# Mutating a nanobody against a DUF433 protein

The target is a DUF433 domain-containing protein from Haliscomenobacter sp.

Target sequence: MLFIALSNNFMDLNKTAMTALQKVEALLSEFTPGERAMLIQKVADGDAQAFLGIEKTLGVCGGSACIIPTRIPVWSLVASKKLGFNDAELLENYPTLRQQDLDNAWNYYLIYQKEIESKMLQNNEA

Starting nanobody, numbered sequentially along its chain: QVQLQESGGGLVQAGGSLRLSCAASGNNFRLINAGWYRQAPGKEREFVAAIELPFIINYADSVKGRFTISRDNAKNTVYLQMNSLKPEDTAVYYCASGLNRYWGQGTQVTVSS

In silico complex, binder last:
Amino acid sequence: MLFIALSNNFMDLNKTAMTALQKVEALLSEFTPGERAMLIQKVADGDAQAFLGIEKTLGVCGGSACIIPTRIPVWSLVASKKLGFNDAELLENYPTLRQQDLDNAWNYYLIYQKEIESKMLQNNEA
Amino acid sequence: QVQLQESGGGLVQAGGSLRLSCAASGNNFRLINAGWYRQAPGKEREFVAAIELPFIINYADSVKGRFTISRDNAKNTVYLQMNSLKPEDTAVYYCASGLNRYWGQGTQVTVSS
Repeated sequence: MLFIALSNNFMDLNKTAMTALQKVEALLSEFTPGERAMLIQKVADGDAQAFLGIEKTLGVCGGSACIIPTRIPVWSLVASKKLGFNDAELLENYPTLRQQDLDNAWNYYLIYQKEIESKMLQNNEA
Repeated sequence: QVQLQESGGGLVQAGGSLRLSCAASGNNFRLINAGWYRQAPGKEREFVAAIELPFIINYADSVKGRFTISRDNAKNTVYLQMNSLKPEDTAVYYCASGLNRYWGQGTQVTVSS
């Protein structure tokens, strides 16, 4: 698998810019149970590093994706990044985090962008 | 090397107002989270207010509606506007940041009857 989400042979057959994830979802109904099992294993092997230490747990951060064992939500880190704070500044403000935690958060955001952006909008209500 | 410096404390009559400031400096530290705590003589330090990006603000019940926390990112400073002050607000007020890793030296607030 390519360094980007799921394909190095990506062809954009549609000007509405289907993501690699959307193309995979369209193909899933054609997979045999054995092929689905193999895909799950490949995704788990590739994703374990990307989501290490991030959980969505009822009663923690309102169920938002958070860096464990901290109570620091991914959406808060992304919001700070969008305000122009760099990784070094974030690590200085969050001494319980390591660079790997930030890398995991950025990868999570790339995959679950709509989820995270929705959380940022909900928390801009004052 | 990160330093937090409080200012704006003093003596004020009950019903009056004060604005406390907490300026951060050192290591190019830019405030993301900050809080105000206070400690009256003979009492434990207690939480007053906290602010975290983007807009997470919390207050102790005893100060809700009277105190307002705010920030000025350009000045790397957090403020506590204290209105309708009462004698029970008398304390040393401390600023903290970096999830309470960094603390200021404190500023005295005295509210007289």

All structures and all changes in binding described here come from computation, not from experiment.

## CDR1 and its partners along the target's N93

What happens with I to T at position 32? In the starting binder, our first incumbent, this CDR1 isoleucine rests against the target's F85, L90, N93 and Y94, and its backbone hydrogen-bonds to N93. The variant comes out behind in the prediction and is dropped. It has no reliable bound structure, but a smaller, polar side chain probably suits this largely hydrophobic patch less well.

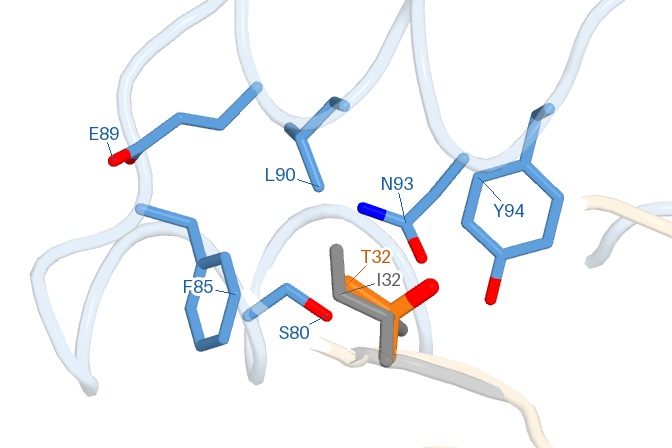
I to T at binder position 32 near target F85, L90, N93 and Y94, with the old side chain gray, the new one orange and target residues blue. Throughout, dashed lines are the polar contacts of just the one model drawn; the text counts only contacts that most of the models share.

How does N to S at position 28 fare together with G to V at position 98? The binder's N28 only grazes target E89, and its G98, in CDR3, lies lightly against E92, N93 and P95. The result is a predicted loss, so neither mutation is kept. The variant's placement is uncertain. Valine may crowd the target, though the serine could also be responsible.

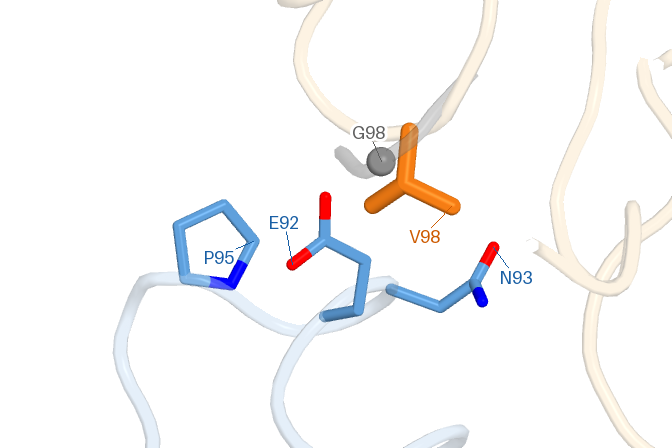
G to V at binder position 98, with target E92, N93 and P95.

What about I to V at position 32 with E to Q at position 52? The isoleucine covers the target patch around F85 and L90, while the CDR2 glutamate just reaches target Y94. This pair falls behind in the prediction, with no dependable binding arrangement. Valine is hydrophobic but shorter and may cover the patch less fully, although its effect cannot be separated from the glutamine's.

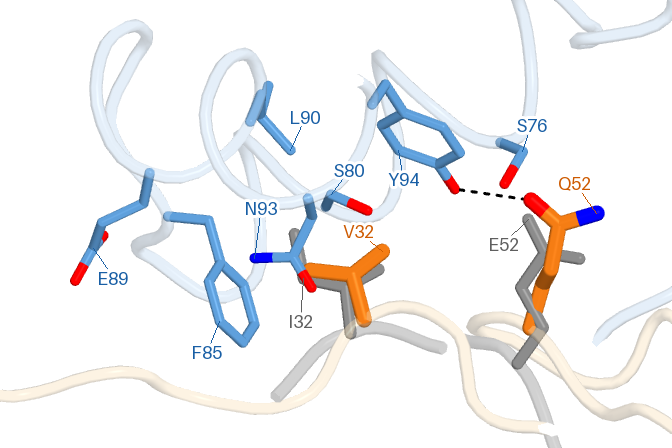
I to V at binder position 32 and E to Q at position 52, with target S76, F85, L90, N93 and Y94.

Where does I to S at position 32 lead? It replaces the side chain lying on target F85, L90, N93 and Y94. A predicted loss follows, and the starting design remains the incumbent. The complex cannot be modelled with confidence, but as with threonine and valine, reduced nonpolar surface is a likely cause.

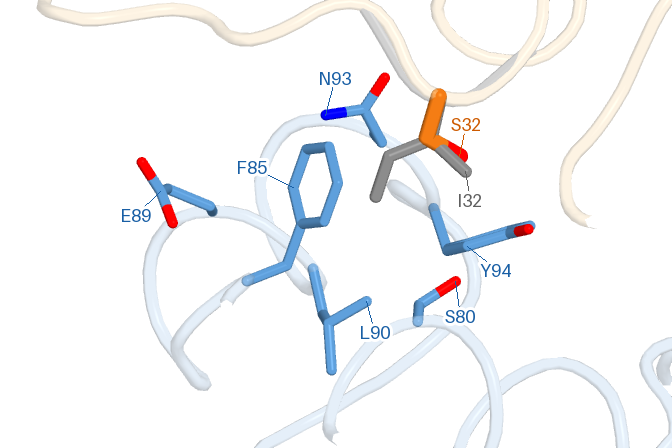
I to S at binder position 32, overlaid on the incumbent's pose, with target F85, L90, N93 and Y94.

What comes of R to G at position 30 plus P to S at position 54? The binder's R30 forms a salt bridge with target E89, leans on F85 and E89, and hydrogen-bonds to the G84 backbone and, through its own backbone, to N93. Its P54 sits against target W75 and A79. The predicted loss is large, and the pair is discarded. No trustworthy structure emerges. Glycine gives up all the arginine's side-chain interactions, and both mutations may loosen their loops.

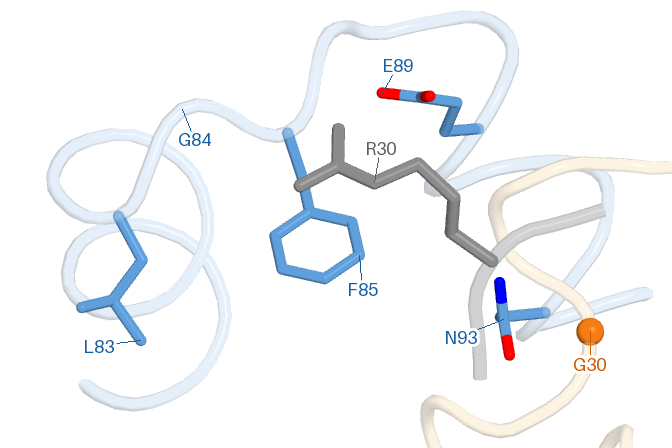
R to G at binder position 30, overlaid on the incumbent's pose, with target G84, F85, E89 and N93.

How does the binder respond to F to V at position 29 and G to R at position 98? Its F29 lies over target E92 and N93, which G98 also skims. The variant comes out behind in the prediction and is set aside, its position on the target unresolved. Valine offers less surface than a ring, and arginine may be too bulky despite the nearby negative charge. Either could account for the result.

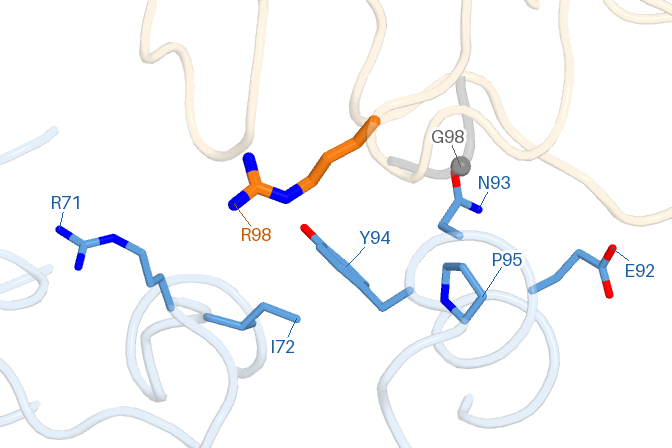
G to R at binder position 98, overlaid on the incumbent's pose, with target R71, E92, N93, Y94 and P95.

## The CDR2 and CDR3 loops

What follows from P to W at position 54 with S to I at position 97? The proline meets target W75 and A79, and the serine makes only glancing contact with target N93. The pair brings a predicted loss and is not kept. Both new side chains are larger and could obstruct a close fit, but without a credible complex this remains a guess.

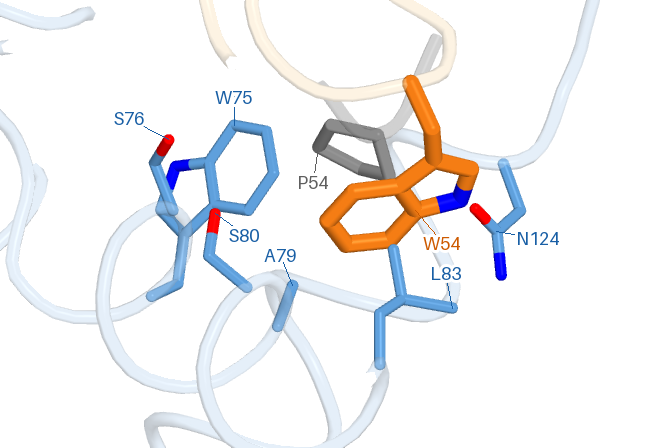
P to W at binder position 54, overlaid on the incumbent's pose, with target W75, S76, A79, S80 and L83.

What is the effect of E to F at position 52 and G to D at position 98? Both original residues are marginal contacts, the first with target Y94 and the second with E92, N93 and P95. In the prediction this variant trails the incumbent, and its docking is unclear. Aspartate might be repelled by target E92, or the new ring might not fit.

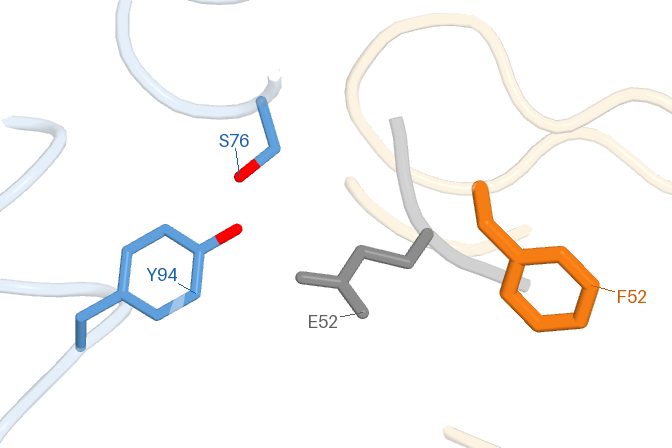
E to F at binder position 52, with target S76 and Y94.

How do E to M at position 52 and Y to L at position 102 perform? The glutamate brushes target Y94, and the CDR3 tyrosine hydrogen-bonds to target E92. The variant comes out far behind in the prediction, leaving the starting design in place. No firm binding mode is found. Leucine cannot make the tyrosine's hydrogen bond, a plausible cost, though methionine may contribute too.

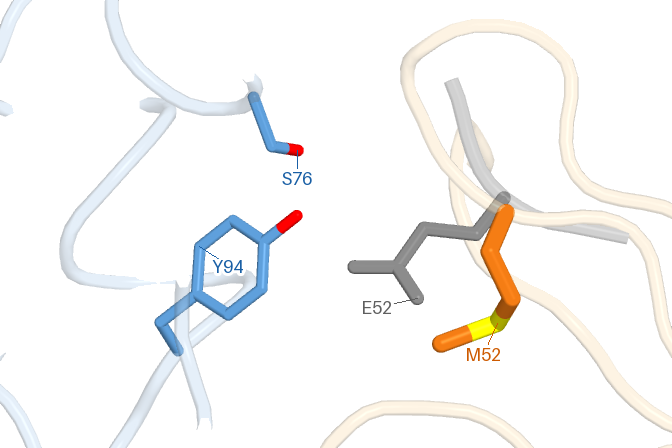
E to M at binder position 52, overlaid on the incumbent's pose, with target S76 and Y94.

What happens with L to G at position 53 and L to S at position 99? The binder's L53 grazes target S76 and S80, while its L99 rests on Y94 and P95. The outcome is a predicted gain, and this variant becomes the incumbent. S99 stays against target P95 and hydrogen-bonds to the N93 backbone through both its side chain and its own backbone. G53 lightly meets target S76 and Y94, and the binder's P54 picks up target S80. The new hydrogen bonds are a likely benefit, although the mutations are not tested separately.

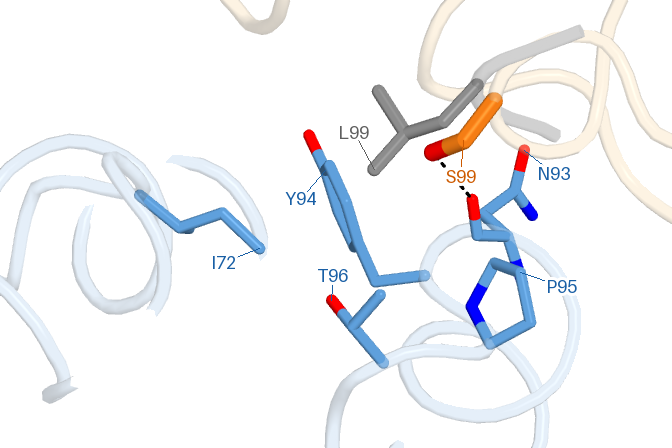
L to S at binder position 99, with target N93, Y94 and P95.

## Positions at the edge of the contact surface

What does L to R at position 31 do? This CDR1 leucine has only faint contact with target F85 and N93. The mutation gives a predicted loss and is dropped. Arginine touches the same residues just as faintly, but the binder's R30 stops packing against target E89, and the binder's N73 leaves target F85. The long, charged side chain may disturb how the loop sits.

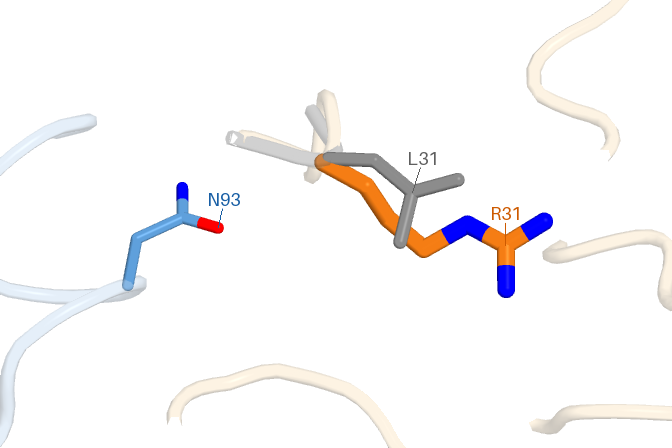
L to R at binder position 31, with target N93.

And G to V at position 53? The incumbent's glycine skims target S76 and Y94. The prediction comes out about level, so glycine stays. Valine settles against target S76, while the binder's R30 loses its hydrogen bond to the target's G84 backbone. These changes may offset each other.

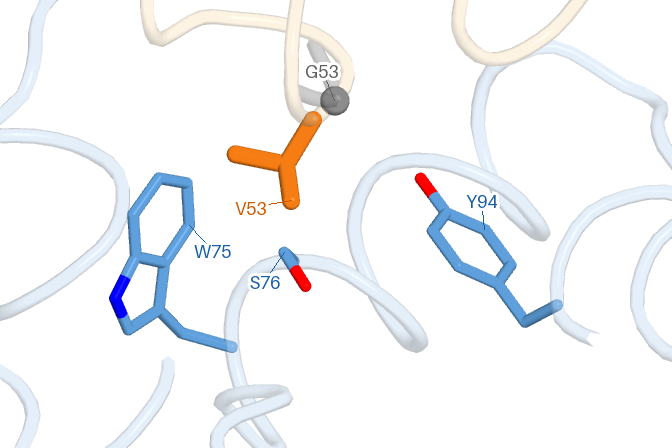
G to V at binder position 53, with target W75, S76 and Y94.

How does E to P at position 52 work with G to A at position 98? In the incumbent, the E52 backbone hydrogen-bonds to target Y94, and G98 lies loosely beside target E92, N93 and P95. The variant comes out ahead in the prediction, and both mutations are carried forward. P52 retains the backbone bond, and A98 fits against target N93. Target A79 trades the binder's P54 for F55, and the binder's R101 loses a salt bridge to target E92. Proline may steady CDR2, and alanine may fill a gap too tight for the larger residues tried earlier, but the credit cannot be divided.

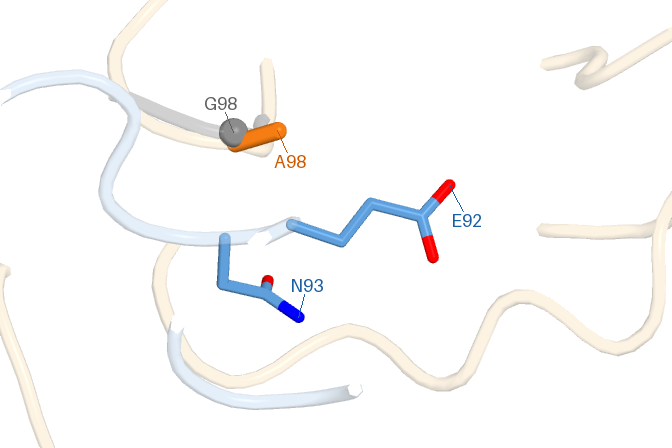
G to A at binder position 98, with target E92 and N93.

## Loop contacts with the target's helices

What results from R to I at position 30 with P to W at position 54? The binder's R30 engages target G84, F85, E89 and N93, and its P54 now rests on S80 and L83. A large predicted loss leaves the incumbent unchanged. The variant cannot be placed reliably. Isoleucine forfeits the salt bridge and tryptophan may crowd the helix. Each position has now featured in repeated losses, though never alone.

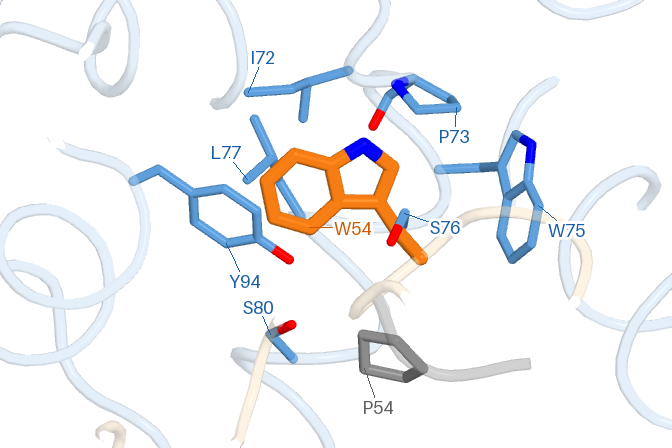
P to W at binder position 54, overlaid on the incumbent's pose, with target W75, S76, L77 and S80.

What about L to I at position 31? The leucine still only brushes target F85 and N93. This mutation yields a predicted gain and joins the incumbent. Isoleucine's own contacts are equally slight and do not explain the result. Elsewhere, the binder's I32 reaches target E89, its N33 backbone hydrogen-bonds to target N93, and its F55 meets target L83. Branching closer to the backbone may help position CDR1.

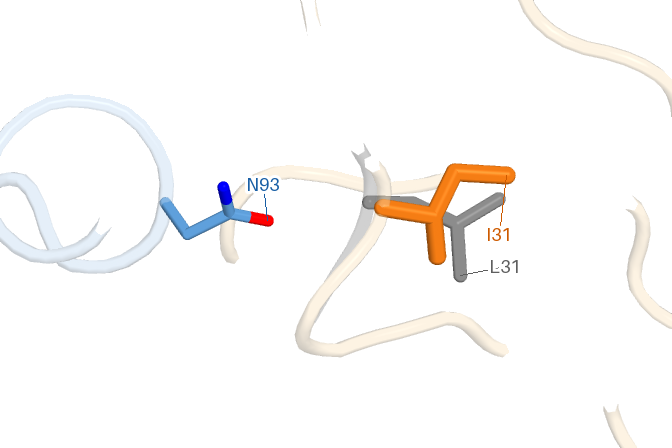
L to I at binder position 31, with target N93.

Where do F to V at position 55 and S to F at position 99 lead? The binder's F55 spans target W75, A79, L83, N123 and N124, and its S99 hydrogen-bonds to the N93 backbone. The variant lands far behind in the prediction and is discarded. V55 keeps only target N123 and N124, and F99 lies on Y94 without the serine's bonds. The binder shifts: R30 and P54 gain packing, but I32 leaves target E89 and Y94, and the N33 backbone releases N93. Both mutations probably weaken useful anchors.

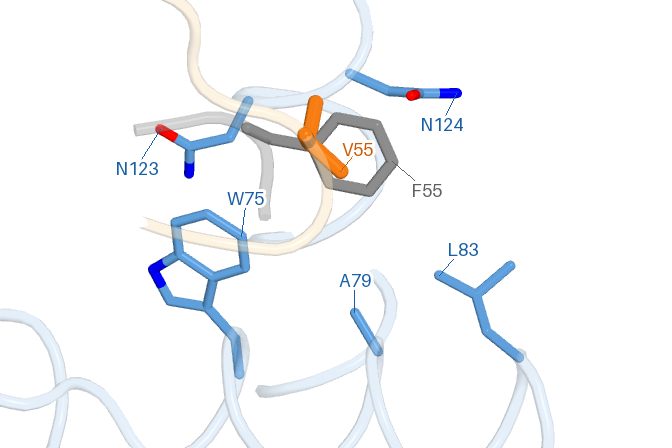
F to V at binder position 55, with target W75, A79, L83, N123 and N124.

How do F to P at position 29 and S to G at position 99 compare with the incumbent? The ring covers target E92 and N93, and the serine bonds to the N93 backbone. The predicted loss is large, so neither is kept. P29 makes no consistent contact, and G99 merely grazes target N93 and P95. The binder's N33 also loses its backbone bond to N93, and its F55 leaves target L83. Support around target N93 seems to erode from both loops.

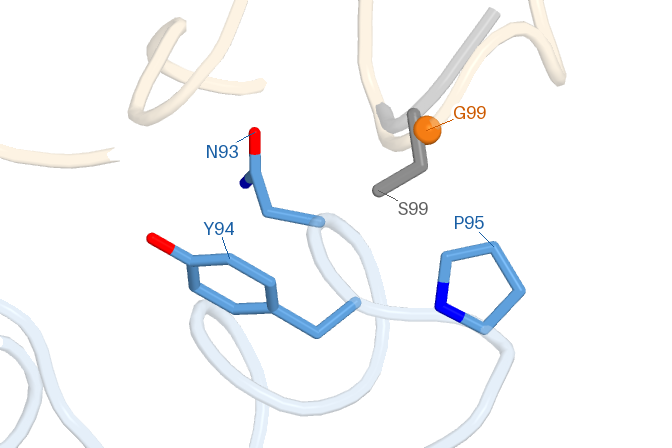
S to G at binder position 99, with target N93, Y94 and P95.

What happens with I to P at position 32? The isoleucine now contacts target F85, E89, L90, N93 and Y94, with its backbone bonded to N93. The variant comes out far behind in the prediction, has no convincing bound structure and is dropped. Like the other replacements here, proline has less nonpolar reach. It also lacks a backbone NH and restricts the loop's shape, which may explain the larger loss.

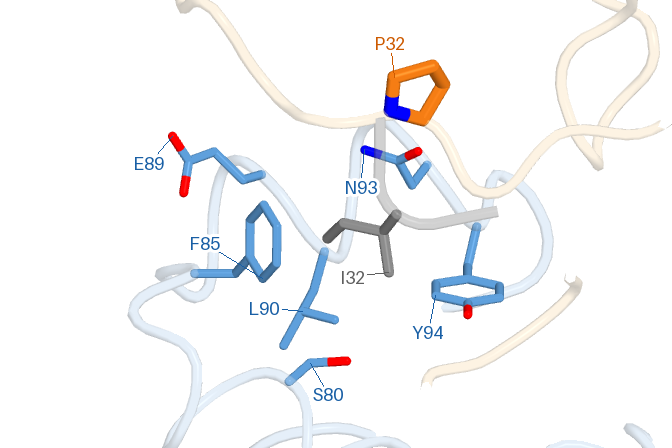
I to P at binder position 32, overlaid on the incumbent's pose, with target F85, E89, L90, N93 and Y94.

## The complete interface

The best design carries L to I at position 31, E to P at 52, L to G at 53, G to A at 98 and L to S at 99. It comes out far ahead of the start in the prediction, and its interface is modelled with confidence.

Final sequence: QVQLQESGGGLVQAGGSLRLSCAASGNNFRIINAGWYRQAPGKEREFVAAIPGPFIINYADSVKGRFTISRDNAKNTVYLQMNSLKPEDTAVYYCASASNRYWGQGTQVTVSS

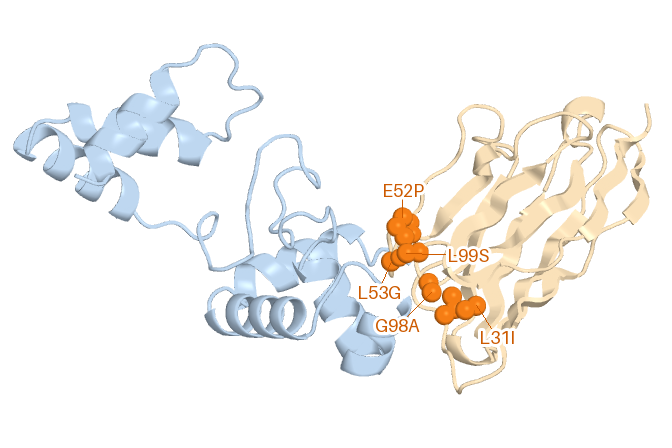
The whole final complex, with the target pale blue, the binder pale orange and side chains that differ from the start as orange spheres.

The predictions favor a binder that surrounds the target's N93 with hydrogen bonds, from the backbones at positions 30, 32 and 33 and from a small polar serine at 99. They favor isoleucine at 32, covering the target's F85, L90 and Y94. They also favor keeping arginine at 30 for target E89, phenylalanine at 29 and tyrosine at 102 for E92, and compact proline at 54 beside aromatic phenylalanine at 55 for the helix from W75 to L83. The evidence for those residues comes from paired mutations.

At the edges, the predictions favor isoleucine at 31 and the combination of proline at 52 with alanine at 98, while 53 accepts glycine or valine. They argue against smaller, polar or proline replacements at 32 and against arginine at 31. Less certainly, they argue against bulky or charged residues at 98, tryptophan at 54, and giving up the serine at 99.